A nanobody against the Ada metal-binding domain

Our target was an Ada DNA repair metal-binding domain-containing protein from Alphaproteobacteria, with this sequence: MFEAELDDARWAQVQSRDRAADGRFWCVVATTRIYCRPSCPARPHRRNVSFHDSLASARATGARACKRCDPDAA

We began with a nanobody of 116 residues: QLQLVESGGGLVQAGGSLRLSCTASGSTYSMGWFRQGPGKEREFVAVINLKGGSTYYVDSVKGRFTISRDNAKNTLYLQMNSLKSEDTAVYYCAAISNRSLRWAYWGKGTRVTVSS

In silico complex, binder last:
């Protein structure tokens, strides 16, 4: 699927904590229900992460902002 | 398997209004609208959260577009007022999966053309 290939690329940026990805997408962790910037030091399992192209989209999941990475400032 | 069906798209003059509808085949978590203009990437437009019914909009549509939901009919609406040529796009209804917290369900889209 086209979306799955984009998610693979985004996951690679998350694994490298690529700050260039900050502000381009947000990560939402389904198990903790927290949203983060891509450069966040947290280490969620890939299977629990979804990617959102806007802050409003990440918030719409009902997830809370990560206190470690301050995703609202990205 | 959730199915989303959009309707209400069409040709409208700049400054005009149009209301889009999206009927869902079952219960949903949060629902929203995205759009893709000619030669552009798909972009977020608006969302209405299931819990509390709070709404969020992209800045370019604030004050002109209103998202709303009729839970009894499983229907999402987008009231679009003061339309501009820049609003020309295919509009997609989408819903968030509660399990994955991603935009997992998408309609086929409804075309809106705003003429000058």
């Amino acid at each position: 699927m086209f979306e799955a290939e984009l998610d693979d690329a985004r996951w690679a940026q998350v694994q490298s904590r690529d700050r260039a990805a900050d502000g381009r997408f947000w990560c939402v962790v389904a198990t903790t229900r927290i949203y983060c910037r891509p450069s966040c030091p947290a280490r969620p399992h890939r299977r629990n992460v979804s990617f959102h192209d806007s802050l409003a989209s990440a918030r719409a999941t009902g997830a809370r902002a990560c206190k470690r990475c301050d995703p609202d400032a990205a | 398997q959730l199915q989303l069906v959009e309707s209400g798209g069409g040709l409208v003059q700049a400054g005009g209004s149009l209301r889009l509808s999206c009927t869902a085949s079952g219960s949903t978590y949060s629902m929203g609208w995205f759009r893709q203009g000619p030669g552009k990437e798909r972009e977020f437009v608006a969302v209405i959260n299931l819990k509390g019914g709070s709404t969020y909009y992209v800045d370019s549509v604030k004050g002109r577009f209103t998202i709303s939901r009729d839970n009894a009919k499983n229907t999402l609406y987008l009231q679009m007022n003061s339309l501009k040529s820049e609003d020309t796009a295919v509009y997609y209804c989408a819903a968030i999966s509660n399990r994955s917290l991603r935009w997992a369900y998408w309609g086929k889209g409804t075309r809106v053309t705003v003429s000058s």

The site combined a helical stretch of the target, from Ala56 to Thr61, with strand residues including Val28, Arg33, Ser50 and His52. The target also contributed Ala30 from a loop and Asp7 from another helix. Numbering here runs sequentially along each chain, with no antibody scheme, and every mutation was in the nanobody. All the structures and binding changes were computational predictions, not laboratory observations.

At the outset, the nanobody's Phe44, Val47, Asn49 and Ile96 lay against the helical stretch, while its Asn98, Leu101 and Arg102 reached the strands. Each mutant was built on, and compared with, the best design so far, which I'll call the template.

The first mutation, L101E, was predicted to impair binding severely. Leu101 had nestled against the target's Val28, Ala30, Arg33 and Thr61, while its backbone hydrogen-bonded to Ser50 and His52. With glutamate, the nanobody could not be placed reliably, probably because a charge is costly to bury among largely nonpolar groups.

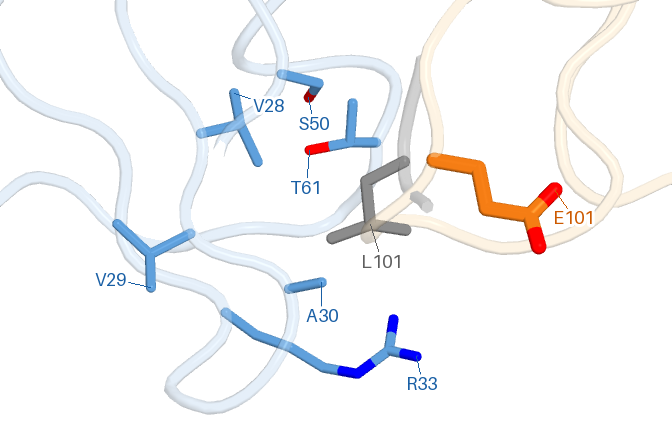
L101E laid onto the template's pose, with the old side chain gray, the new one orange, and target residues including Val28, Ala30 and Arg33 blue. The close-ups each come from a single predicted structure, whose polar contacts are dashed; the text counts only contacts that most of the models share.

N98E left predicted binding about the same. Glutamate kept asparagine's backbone hydrogen bond to the target's Arg33 and added a salt bridge to it. Perhaps the attraction only repaid the cost of drawing those charges out of water. The template kept Asn98.

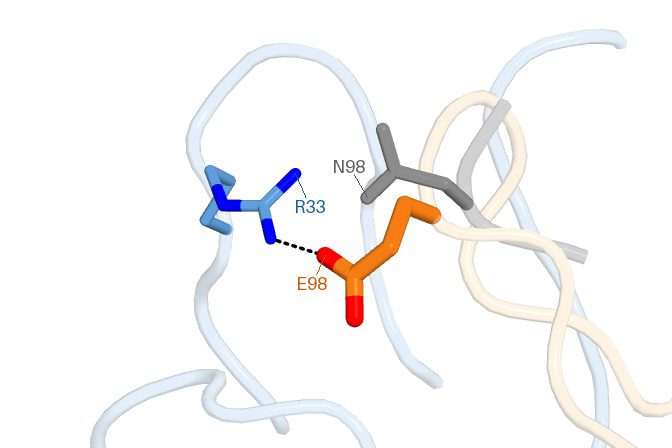
N98E beside the target's Arg33.

Next came V47W, which was predicted to improve binding. Valine had touched only Ala60 of the target. Tryptophan lay across Ala56 as well and hydrogen-bonded to its backbone, although the nanobody's Ile96 lost touch with Ala60. Small alanines leave a helix surface accessible, which plausibly suited a broad ring carrying a hydrogen-bond donor. This mutant became the template.

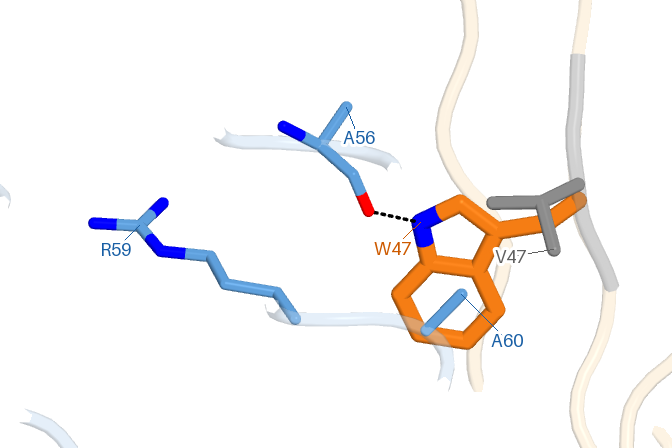
V47W with target residues Ala56, Arg59 and Ala60.

S100T was predicted to improve binding and was carried forward too. Threonine, like serine, only grazed the target's Ala30 and Ser50. Elsewhere, however, the nanobody's Tyr29 gained hydrogen bonds to the target's Arg33 and the backbone of Thr61, and Trp47 reached the target's Arg59. The branched side chain may have steadied its loop, since its own contacts did not explain the gain.

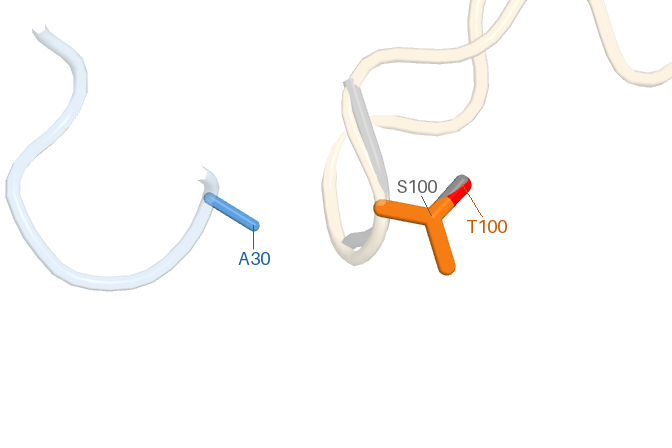
S100T near the target's Ala30.

With I96L, predicted binding hardly moved, and isoleucine stayed. Either isomer rested against the target's Ala60 and Thr61, suggesting that this patch accepted a hydrocarbon of that size wherever it branched.

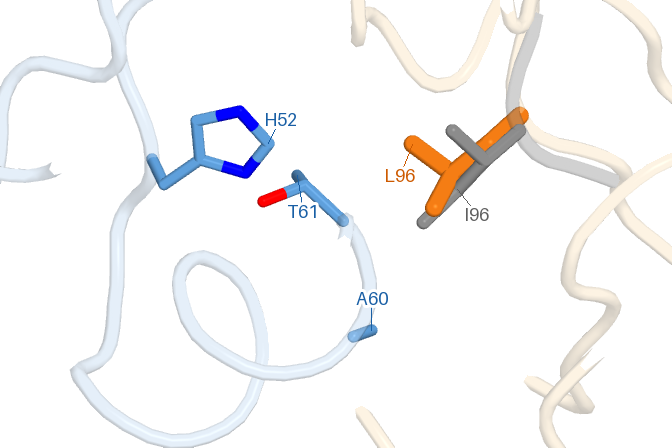
I96L with target residues His52, Ala60 and Thr61.

W47Y was predicted to impair binding. Tyrosine still met the target's Ala60 but lost the contact with Arg59 and the hydrogen bond to the Ala56 backbone. An aromatic ring alone was apparently insufficient, as tyrosine is narrower than tryptophan and holds its donor in a different place.

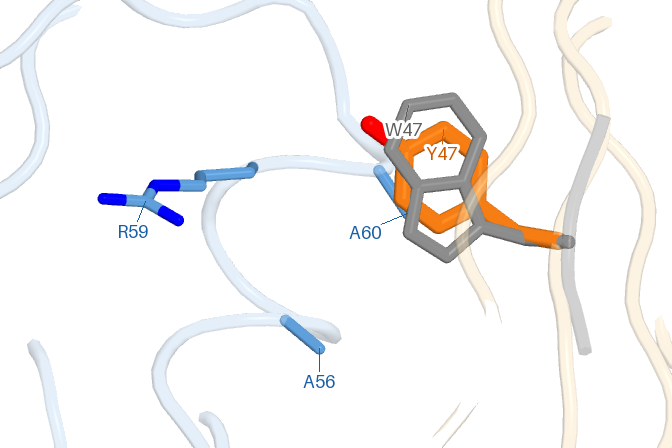
W47Y beside the target's Ala56, Arg59 and Ala60.

The reversal, W47V, impaired predicted binding. Valine retained only the contact with the target's Ala60. The nanobody's Asn49 gained a contact with that alanine, but its Trp103 lost one, and its Tyr29 no longer bonded to the target's Arg33. Valine seemed too small to cover this part of the helix, and Trp47 remained.

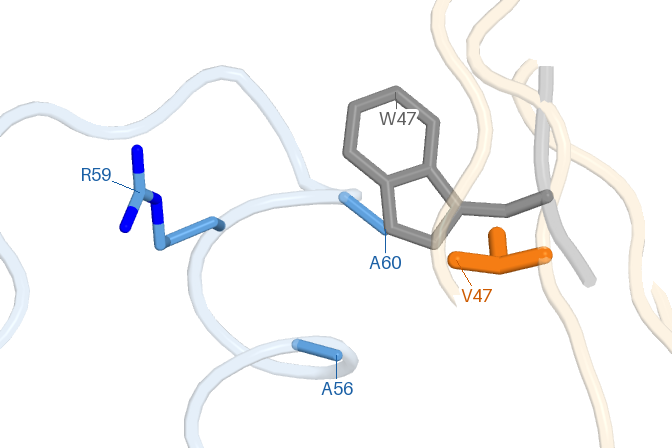
W47V with the target's Ala56, Arg59 and Ala60.

For L101F, the prediction was greatly impaired binding. No dependable pose replaced leucine's fit against the target's Val28, Ala30, Arg33 and Thr61. Phenylalanine is also hydrophobic, so I infer that shape mattered here, with a larger, rigid ring fitting poorly where a branched chain had sat.

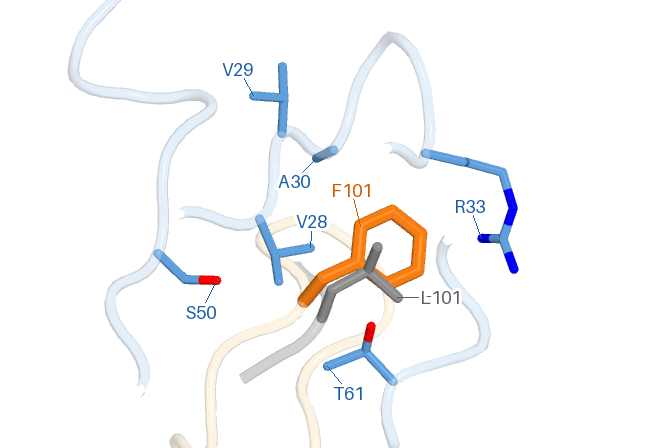
L101F among target residues including Val28, Ala30, Arg33 and Thr61.

Y29N was predicted to impair binding. Tyrosine had hydrogen-bonded to the target's Arg33 and the backbone of Thr61, whereas asparagine made no lasting contact. The shorter side chain presumably could not reach, though this alone did not establish why the design suffered.

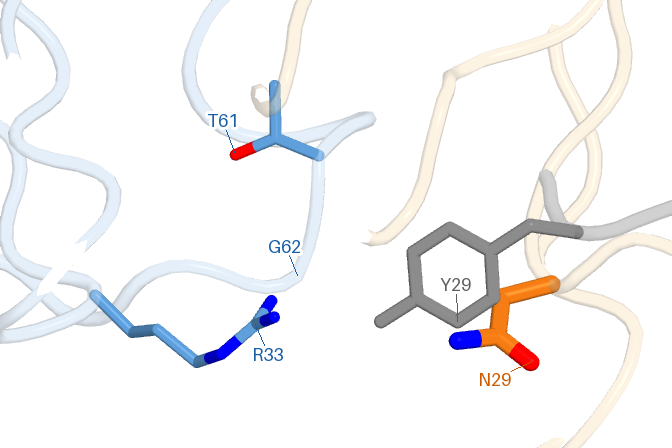
Y29N near target residues Arg33, Thr61 and Gly62.

At the same position, Y29S made little difference to predicted binding. Serine also gave up tyrosine's hydrogen bonds, and the nanobody's Ile96 slipped away from the target's Ala60. Those bonds therefore looked dispensable, and the contacts did not explain why serine fared better than asparagine. The template was unchanged.

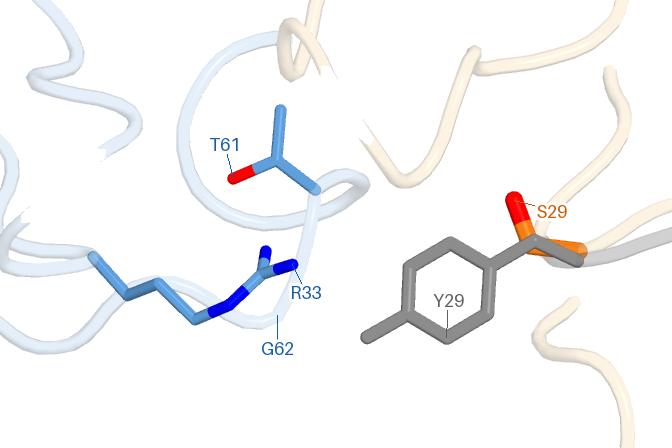
Y29S near target residues Arg33, Thr61 and Gly62.

R102Y was predicted to impair binding sharply. In this template, Arg102 lay against the target's Ser50 and hydrogen-bonded to the backbone of Val49, and in the starting design it had also paired with the target's Asp7. Tyrosine left the pose uncertain, possibly because it lacked arginine's flexible reach and positive charge.

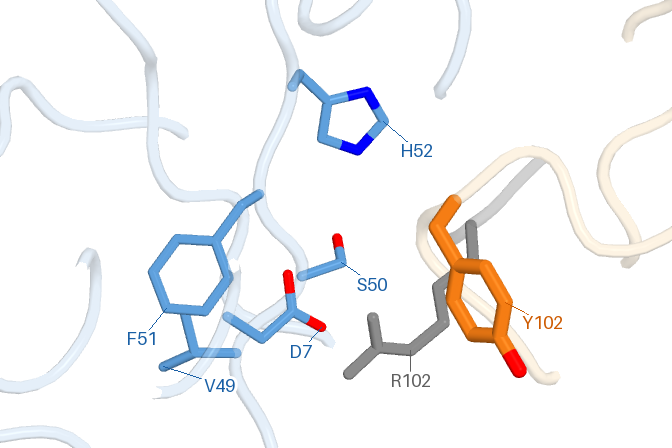
R102Y laid onto the template's pose, with target residues including Asp7, Val49 and Ser50.

Then N98D heavily impaired predicted binding, leaving no convincing complex. Asn98 had by now been bonding to the target's Arg33 through its side chain as well as its backbone. Charge alone seemed an unlikely cause, since glutamate had been tolerated in an earlier template. Aspartate may have held its charge too near the backbone, or disturbed the loop's shape.

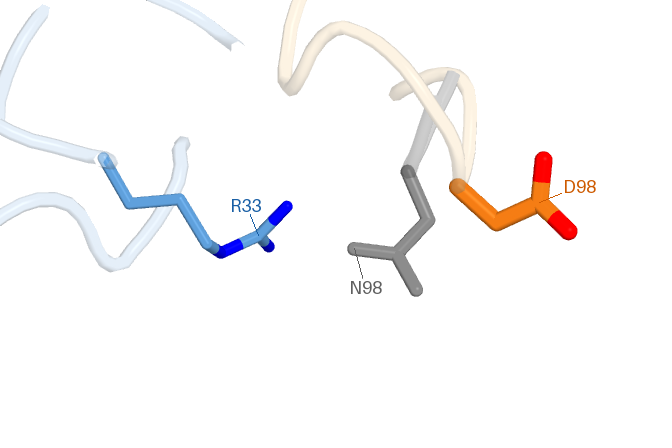
N98D superimposed on the template's pose beside the target's Arg33.

L101N was predicted to impair binding drastically, and the nanobody's placement became unreliable. Asparagine is near leucine in size, but its polar amide was probably a poor partner for the target's Val28 and Ala30, where leucine had offered hydrocarbon.

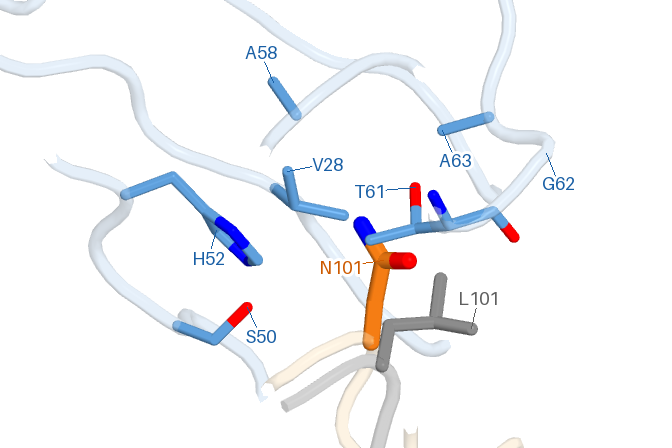
L101N laid onto the template's pose, with target residues including Val28, Ser50, His52 and Thr61.

With L101T, predicted binding was again severely impaired, and no trustworthy pose emerged. Threonine is shorter, partly polar and branched close to the backbone. It presumably could not fill the space that leucine had occupied between the target's Val28, Ala30, Arg33 and Thr61.

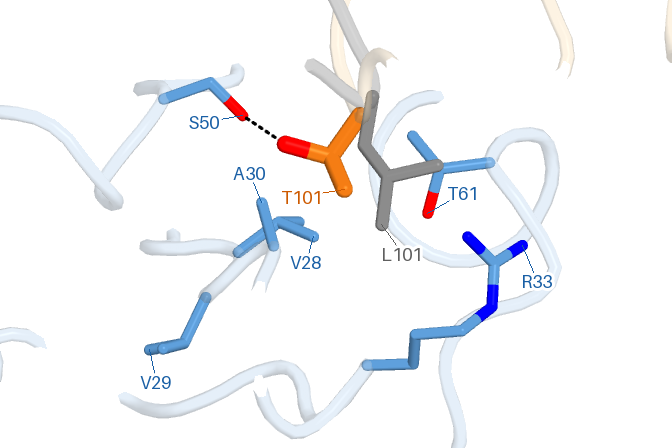
L101T among target residues including Val28, Ala30, Arg33 and Thr61.

Y29F was predicted to improve binding, and it entered the template. Removing the hydroxyl removed the hydrogen bonds to the target's Arg33 and Thr61, and the ring merely brushed those residues. The contacts did not account for the gain, although one possibility was that the hydroxyl had cost more to strip of water than its bonds returned.

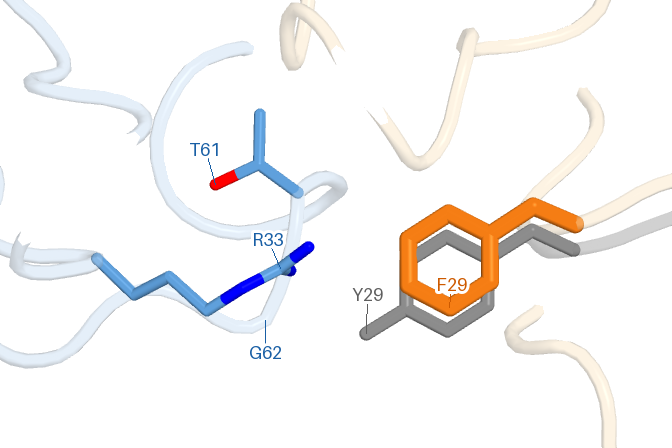
Y29F with the target's Arg33, Thr61 and Gly62.

G53D had no appreciable effect on predicted binding and was not kept. Neither glycine nor aspartate made a persistent contact with the target, so the added charge probably had little to act on.

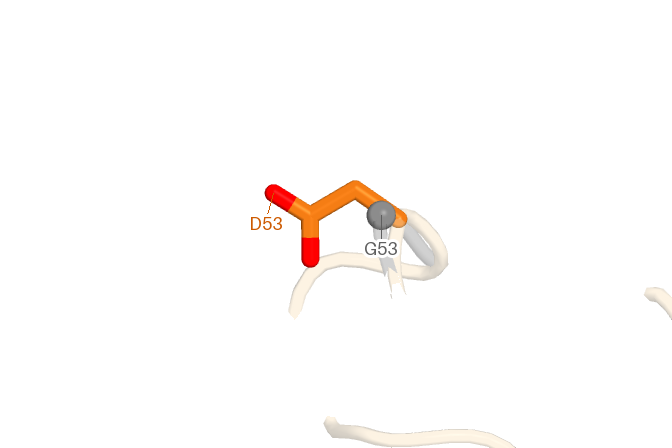
G53D, with no target residue close enough to be drawn.

F29I was predicted to impair binding. Isoleucine kept a glancing contact with the target's Thr61 but no longer reached Arg33, and the nanobody's Ile96 lost its contact with the target's Ala60. A flat ring may have suited this edge better than a branched hydrocarbon, though such faint contacts were thin evidence. Phe29 stayed.

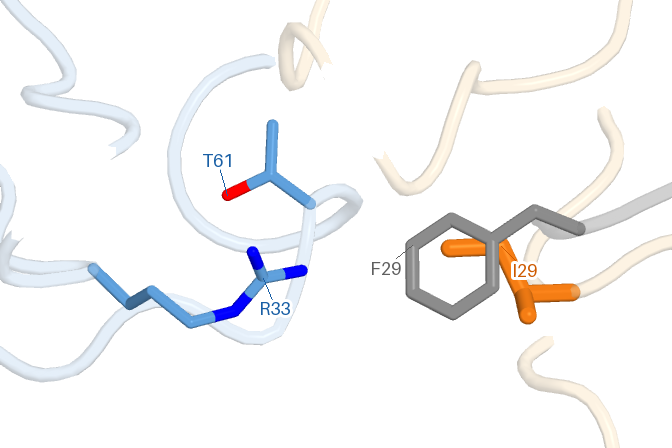
F29I beside the target's Arg33 and Thr61.

R102S greatly impaired predicted binding and left the complex poorly defined. Here Arg102 had formed a salt bridge with the target's Asp7 and leaned on Ser50. Since small serine and bulky tyrosine had both fared badly, a long, positively charged side chain seemed to be what this position needed.

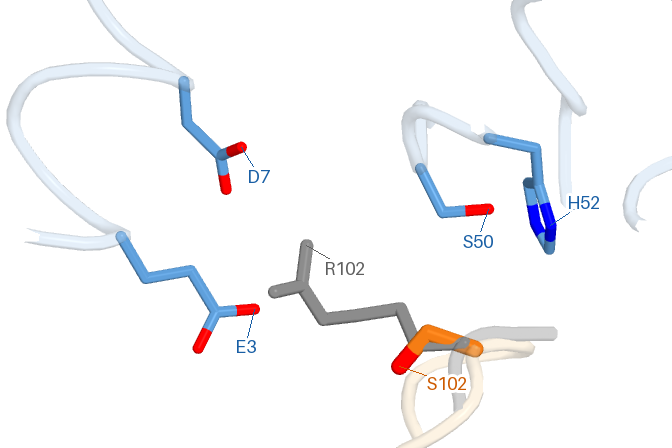
R102S laid onto the template's pose, with the target's Glu3, Asp7, Ser50 and His52.

W47Y, repeated with Phe29 in place, was predicted to impair binding strongly. As before, tyrosine touched the target's Ala60 but gave up Arg59 and the bond to the Ala56 backbone. These losses did not explain why the penalty was larger this time, but the preference for tryptophan held in both templates.

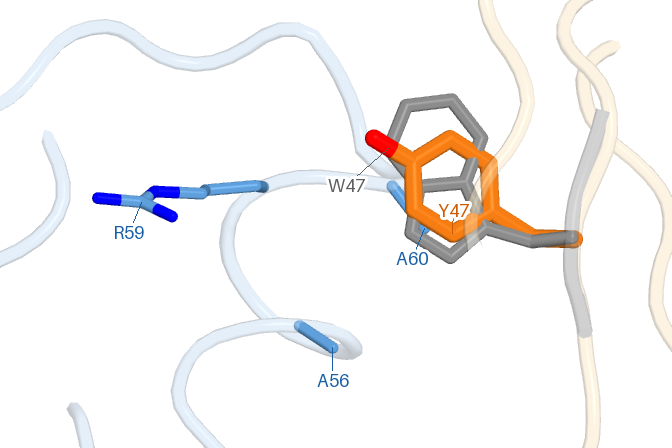
W47Y alongside target residues Ala56, Arg59 and Ala60.

The best design overall thus carried V47W, S100T and Y29F. It was predicted to bind far better than the starting nanobody, with moderate confidence in the modelled interface. Its sequence was: QLQLVESGGGLVQAGGSLRLSCTASGSTFSMGWFRQGPGKEREFVAWINLKGGSTYYVDSVKGRFTISRDNAKNTLYLQMNSLKSEDTAVYYCAAISNRTLRWAYWGKGTRVTVSS

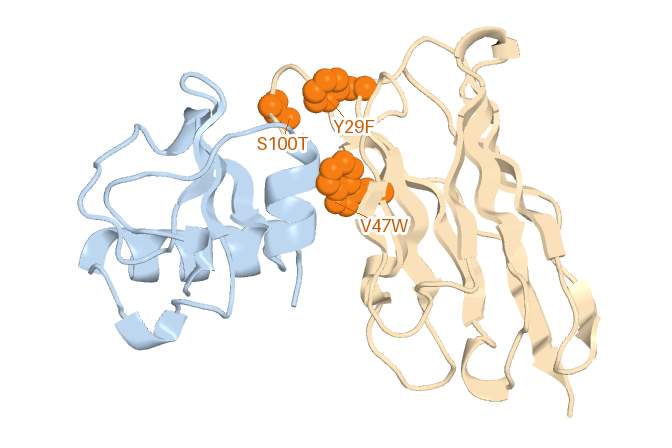
The whole final complex, with the target pale blue, the nanobody pale orange and the side chains that differ from the start as orange spheres.

So what did this target want from a binder? The predictions favored leucine at nanobody position 101, fitted against the target's Val28, Ala30, Arg33 and Thr61, and arginine at 102, within reach of the target's Asp7 and Ser50. They favored tryptophan at 47 to cover the helix and bond to its backbone. Around it, the nanobody's Ser30, Phe44, Tyr56 and Trp103 also met the helix, though they were never varied, and either isoleucine or leucine served at 96.

At the margins, the predictions preferred phenylalanine at 29 and threonine at 100, despite their light contacts, and accepted asparagine or glutamate at 98. They argued against charged, polar or aromatic replacements at 101, neutral ones at 102, smaller residues at 47, aspartate at 98, and asparagine or isoleucine at 29. An extra salt bridge or hydrogen bond did not by itself ensure better predicted binding.